A minibinder against a DUF386 family protein from Mucilaginibacter

Target sequence: MENMQHITASKEAAENWFKSESYLNGLEIKPHAATDILEFARQYAANKQQWDTAFEYLKNTDLKSLNEGKHSLEGSDLYIAVSESTNKDLADAKWESHKKAIDIQYVIDGAEQMGVTQASQLNVTDPYDELKDVMFYKGEGELHLATPAEFFIFFPSDVHRPMVKADGYWGSKKIVLKLKYIE

Starting binder: MTEEQEEAVVNALVGLGMDLFKEKHPELFEKYKKDDEFMNALFKAIKKDVEPWFDKHAASPATRARRARQR

The two are predicted to dock like this:
Amino acid sequence: MENMQHITASKEAAENWFKSESYLNGLEIKPHAATDILEFARQYAANKQQWDTAFEYLKNTDLKSLNEGKHSLEGSDLYIAVSESTNKDLADAKWESHKKAIDIQYVIDGAEQMGVTQASQLNVTDPYDELKDVMFYKGEGELHLATPAEFFIFFPSDVHRPMVKADGYWGSKKIVLKLKYIE
Amino acid sequence: MTEEQEEAVVNALVGLGMDLFKEKHPELFEKYKKDDEFMNALFKAIKKDVEPWFDKHAASPATRARRARQR
């Protein structure tokens, strides 16, 4: 299989790779512009197979037909969870990060707002919980509208704030894929 | 209608149902608005009523077939 180490050779190499969309393998859903391109290139090069598996799943599965709950993919330990839930008022939506997992979050129908920022912009409220792989924060940060047009990727270096109320939408149906973070 | 337009209509109908609950039962809404289990159950219940009706009367054959597979 193709050696991908060239995509981490420079910031420019990673940016050109990201813009090429070659990693999508024909998936028409695109990553949101807030994606940490350098981390994406590094993680893709470190384990191309898990990314290919995740994007092929999104491409080949009738996502709108999935029931709420966890799903499995034969031959893979890819984490797949579908939820249908209402959004939260901003004050009730938490900032969170993971250390072991990379999140791919895709709104299948409906909408929510999602924040993404760096830990340096926020204050820790709950220290890392090893059992749940989660850490919580408070503070302000930019929000993005999450719709079926684009998916989000959150690396351990990202802090994200999902499920924030979007005007005109009480909630969404959402799929979360969790990939393994490689140090 | 496109599939995207059909889903927007379904979302609008579900939104109206949620808004009507809030309007007609404001004390109950205020009591449970931060209860995720209640709010998620209400949201899903309204969707379960709206989607089959829309599928039967207005949805395209493609949308109807897709939602039938969910059942």

All structures and effects on binding here are computed from models of the complex, and none is measured.

1. The first design makes the swaps N40→L/R66→Y/Q70→E in the starting binder. N40, in helix 3, lies against target S85 and hydrogen-bonds to target T86, including its backbone. R66, in helix 4, rests on target D62, K64 and S65, and loop residue Q70 touches that serine and bonds to the lysine's backbone. The binder with these swaps is predicted to underperform the start by a wide margin. No reliable binding arrangement emerges. Leucine cannot make asparagine's hydrogen bonds, which may matter, though any of the swaps could be responsible. The start remains the incumbent, the best design so far.

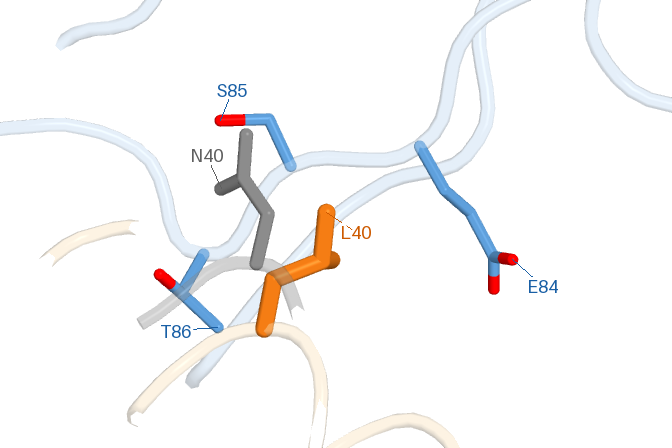
Binder N40→L beside target E84, S85 and T86, with the old side chain gray, the new one orange and target residues blue. Only one of the repeated predictions is pictured each time, with dashes for its possible hydrogen bonds; only those that persist from model to model count as bonds in the text.

2. Next is G15→V/D36→Y/R66→Q. G15, in helix 1, only grazes target W170, D36 in helix 3 forms a salt bridge with target K88, and R66 meets the target patch around D62. Once these swaps are made, the binder is expected to bind far more loosely. Its position on the target becomes uncertain. Removing charges that complement the target at 36 and 66 is a plausible cause, and the swaps are dropped.

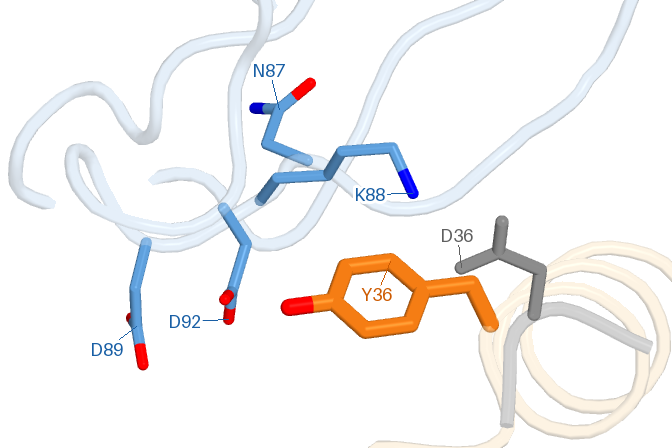
Binder D36→Y near target K88 and D92, with the variant laid onto the earlier design's pose.

3. N40→L/R66→V/R69→W replaces the binder's hydrogen-bonding partner for target T86 and both helix 4 arginines beside target D62, where R69 makes a salt bridge. In this variant, the modelled interaction is greatly weakened. There is no dependable pose to inspect. All three swaps put hydrophobic groups against polar target residues, probably a poor match, and the incumbent stays.

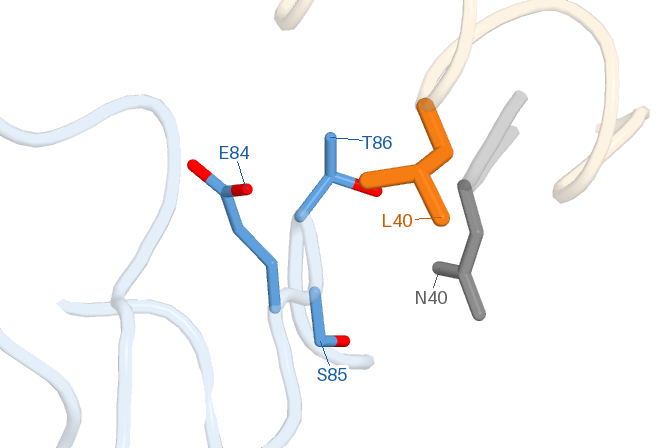
Binder N40→L next to target E84, S85 and T86.

4. In N40→L/F43→M/R66→K, the swaps at the binder's contacts with target T86 and D62 are joined by one at F43, whose ring in helix 3 covers target S85, T86, W170 and G171. This binder is predicted to fall far short of the incumbent. Again it finds no convincing placement. Keeping a positive charge at 66 is not enough in this combination, where the losses of the asparagine and the ring are also suspects. Nothing is kept.

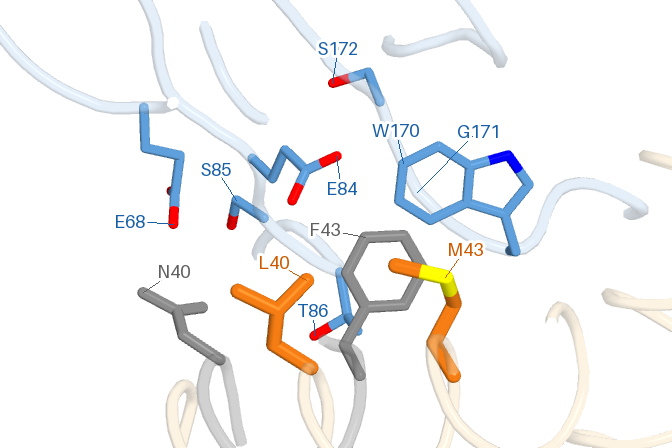
Binder N40→L/F43→M with target S85, T86, W170 and G171.

5. The design F29→L/K44→H/R66→F alters three helices. F29, in helix 2, leans on target W170. K44, in helix 3, pairs with target E68 and lies along target E84, while R66 sits by target D62. With these swaps in place, predicted binding is much looser. The complex is too uncertain to read. Histidine, mostly neutral, would be a weaker partner for the glutamates, and the swaps are discarded. Every design so far replaces R66, which casts suspicion on that change without isolating it.

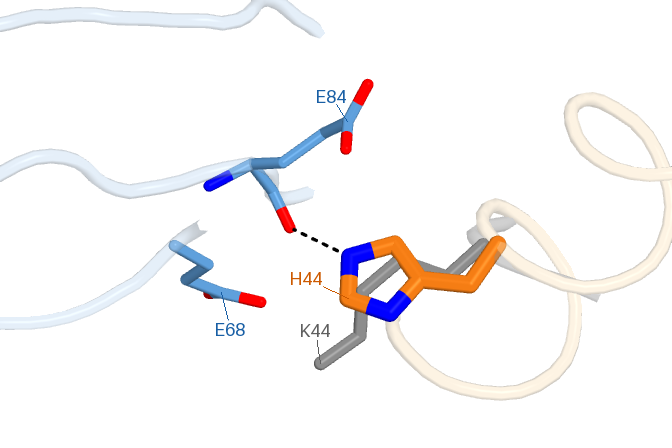
Binder K44→H beside target E68 and E84.

6. The swaps are E7→S/N40→D/S60→T. E7, in helix 1, makes a salt bridge with target K64, N40 bonds to target T86, and loop residue S60 has no lasting contact. In this variant, the computed interaction is about preserved. D40 keeps the asparagine's contacts with target S85 and T86, suggesting that a short polar side chain suits this spot, charged or not. S7 hydrogen-bonds to target D109, and binder N11 trades its bond to the target G168 backbone for one to D109. T60 stays clear of the target. The incumbent is unchanged.

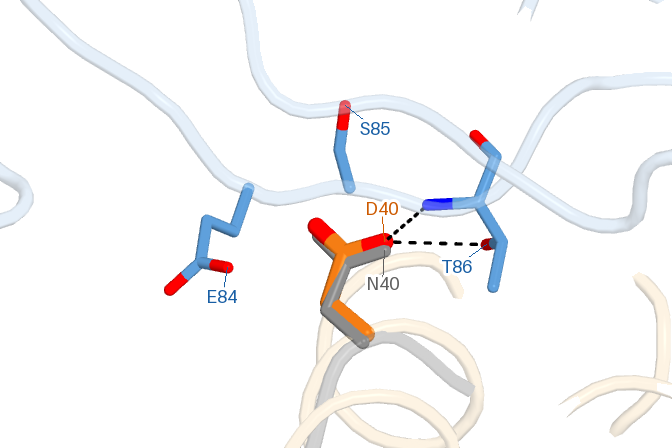
Binder N40→D against target E84, S85 and T86.

7. D19→P/K22→R/R69→E changes two residues in helix 1 and one in helix 4. D19 hydrogen-bonds to target W170, K22 brushes the same tryptophan, and R69 pairs with target D62. The binder with these swaps is predicted to underperform the incumbent badly. No trustworthy pose results. Proline may disrupt helix 1, and a glutamate at 69 would face a like charge. The swaps are set aside.

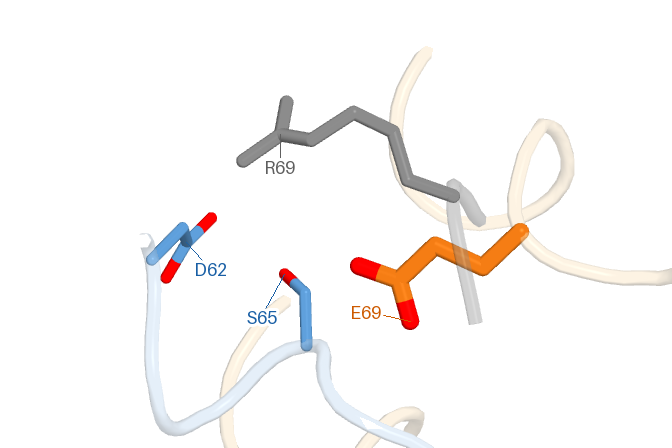
Binder R69→E near target D62 and S65, with the variant laid onto the earlier design's pose.

8. E7→S/G17→A/N40→D revisits the binder's contacts with target K64 and T86, and adds G17, a helix 1 residue with no regular target partner. Once they are made, the binder is expected to bind about as before. The contacts repeat design 6: S7 and N11 bond to target D109, N11 leaves the G168 backbone, and D40 stands in for asparagine. A17 stays off the interface. This supports the tolerance for aspartate at 40, but the start remains the incumbent.

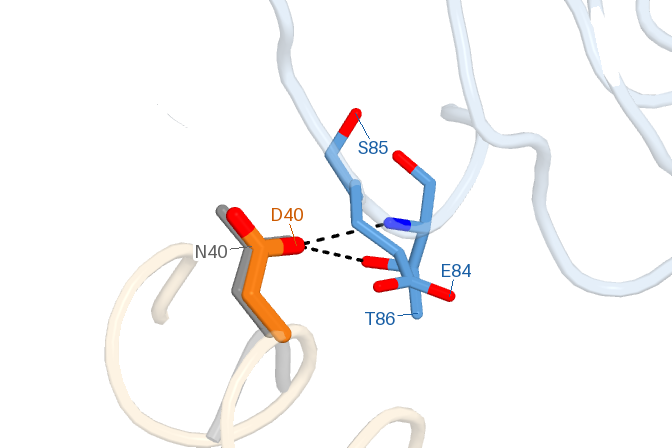
Binder N40→D alongside target E84, S85 and T86.

9. In V10→I/G15→V/D49→S, only G15 is at the interface, just reaching target W170. V10 in helix 1 and D49 in helix 3 make no sustained contact. The predicted interaction is strengthened in this variant. V15 now sits against W170, while I10 and S49 remain out of contact and binder R66 loses touch with target S65. Adding a small hydrophobic group against the tryptophan ring is the likeliest reason, though the other swaps could help through the fold. G15→V also appears in design 2, so that loss more probably comes from its companions. This design becomes the incumbent.

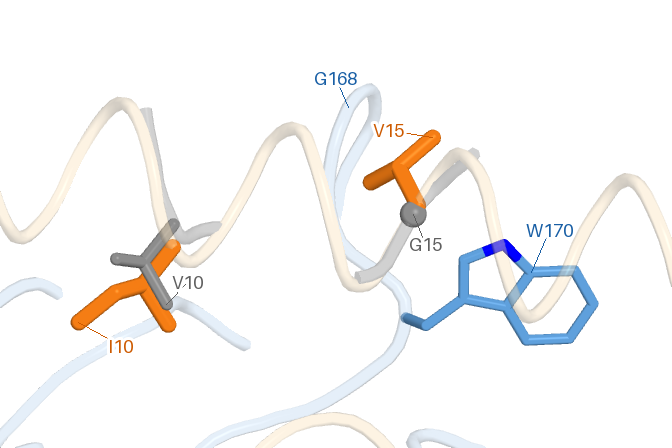
Binder V10→I/G15→V, shown with target G168 and W170.

10. E7→S/K24→E/P52→A is made on the new incumbent. E7 pairs with target K64, whereas K24 in helix 1 and P52 in helix 3 have no steady partner on the target. The binder with these swaps is predicted to outbind the incumbent. S7 now hydrogen-bonds to K64, binder K22 settles onto target W170, and binder M39 loses contact with target T86. Since E7→S brings no gain in designs 6 and 8, relieving helix 3 of a proline may be the more important change, but no variant separates them. All three swaps are carried forward into the new incumbent.

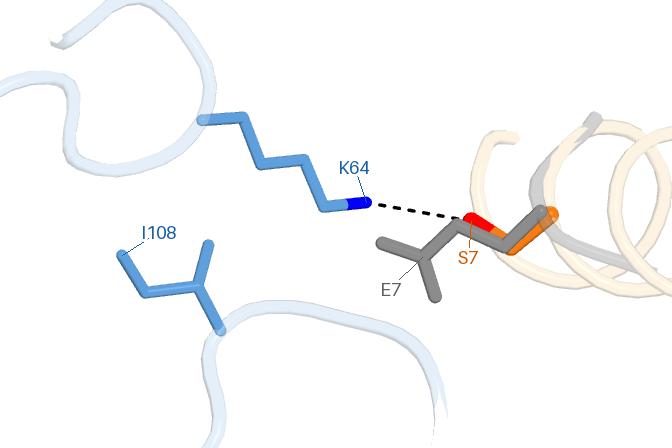
Binder E7→S near target K64 and I108.

11. The next design is D36→S/F43→M/Q70→F. D36 holds the salt bridge to target K88, F43 spans target S85, T86, W170 and G171, and Q70 by now rests on target D62. With these swaps, the binder is expected to bind far more loosely. It shifts on the target: S36 bonds to target E84, M43 lies on target G168, Y169 and W170, F70 has no stable contact, and binder K22 leaves W170. The aspartate and the ring may help fix the position of helix 3, consistent with designs 2 and 4. The swaps are dropped.

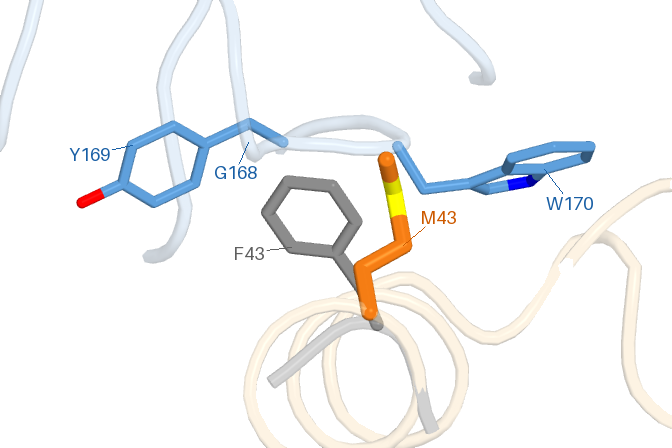
Binder F43→M with target G168, Y169 and W170, the old binder laid onto the new pose.

12. N11→F/K44→R/E51→D starts from these contacts: N11, in helix 1, bonds to the target G168 backbone and touches target Y169; K44 meets target E68 and E84; and E51, in helix 3, lies near the like-charged target E84 and D109. In this variant, the modelled interaction is much weakened. F11 presses against target D109, G110 and Y169, without the backbone bond. R44 keeps the E68 salt bridge and adds a bond to the E84 backbone, D51 withdraws from the acids, and binder S7 bonds to D109. Those last changes look benign, so a bulky ring against an aspartate is the leading suspect. The incumbent stands.

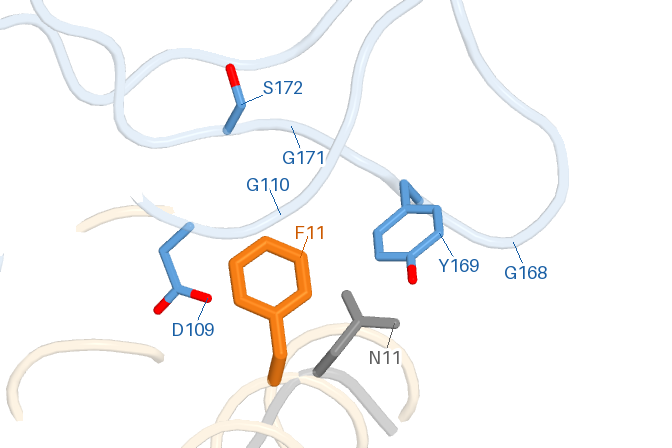
Binder N11→F among target D109, G110, G168 and Y169.

13. In F29→I/F43→W/K44→L, both phenylalanines contact target W170, with F43 also on target S85, T86 and G171, and K44 forms the salt bridge to target E68. This binder is predicted to underperform the incumbent. I29 loses the target, L44 touches target E84 but cannot pair with E68, and binder D19 loses its bond to W170. W43 spreads further, to target E84 and S172, but the wider footprint apparently does not make up for those losses. The swaps are not kept.

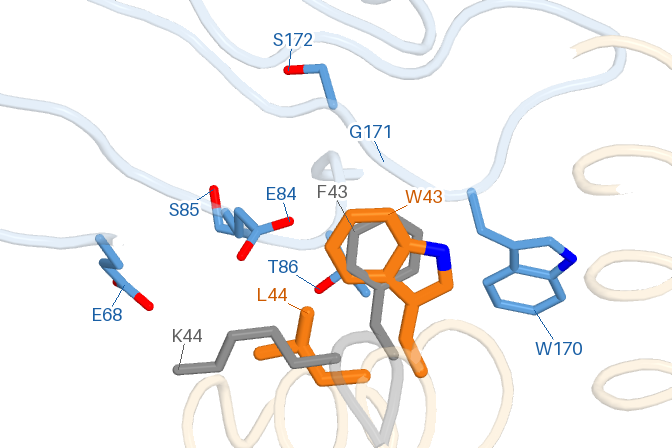
Binder F43→W/K44→L with target E68, E84, S85, T86 and W170.

14. E3→S/D19→E/K22→R lies wholly in helix 1. E3 now only skims target K64, D19 hydrogen-bonds to target W170, and K22 lies against that ring. Once these swaps are made, the binder is predicted to bind much as before. S3 still just reaches K64, and E19 and R22 make only glancing contact with W170. These peripheral contacts therefore seem dispensable, and K22→R is unlikely to explain design 7 by itself. The incumbent is retained.

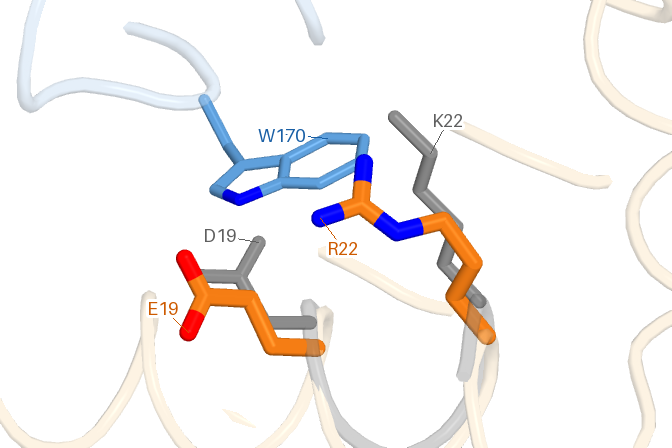
Binder D19→E/K22→R beside target W170.

15. In V15→R/K34→R/M39→Q, V15 and helix 3 residue M39 both sit on target W170, while loop residue K34 forms a salt bridge with target D92. The computed interaction is greatly weakened in this variant. R15 contacts target G168 and W170, R34 keeps its salt bridge, and Q39 moves from W170 to target T86. Binder R66 and R69 gain contacts around target K64 and D62, without rescuing the design. The probable cost is replacing hydrophobic neighbours of the tryptophan with polar ones. The incumbent stays.

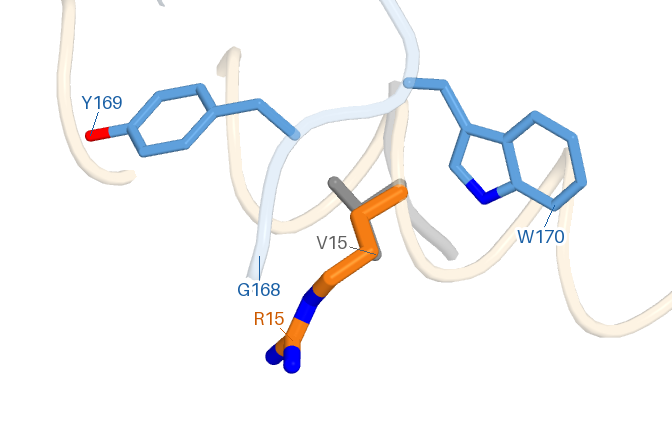
Binder V15→R near target G168, Y169 and W170.

The best overall is design 10, which carries E7→S/V10→I/G15→V/K24→E/D49→S/P52→A. It is predicted to bind far better than the start, with a confidently modelled interface.

Final binder: MTEEQESAVINALVVLGMDLFKEEHPELFEKYKKDDEFMNALFKAIKKSVEAWFDKHAASPATRARRARQR

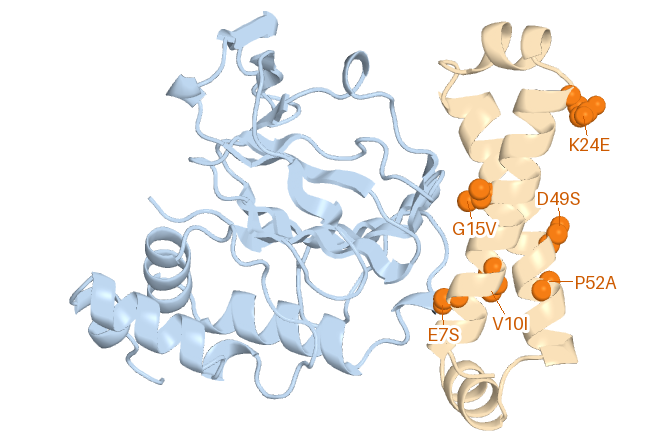
The final complex, with the target pale blue, the binder pale orange and side chains that differ from the start as orange spheres.

The predictions favor a hydrophobic enclosure for target W170, built from binder V15, M18, F29, M39 and F43. Around it they favor polar partners: asparagine or aspartate at binder 40 for target T86, asparagine at 11 for the target G168 backbone, and an acid at 36 for target K88. Positive side chains at binder 34, 44, 47, 48 and 66 meet target D92, E68, E84, D109 and D62. Serine suffices at binder 7, and positions 3, 19 and 22 tolerate the mild changes of design 14.

The predictions disfavor polar replacements at binder 15 and 39, smaller side chains at 29 and 43, leucine at 40, a ring at 11, removal of the charges at 36 and 44, replacement of R66 or R69, and proline within helices. Because every swap is tested alongside others, these preferences are inferences from combinations.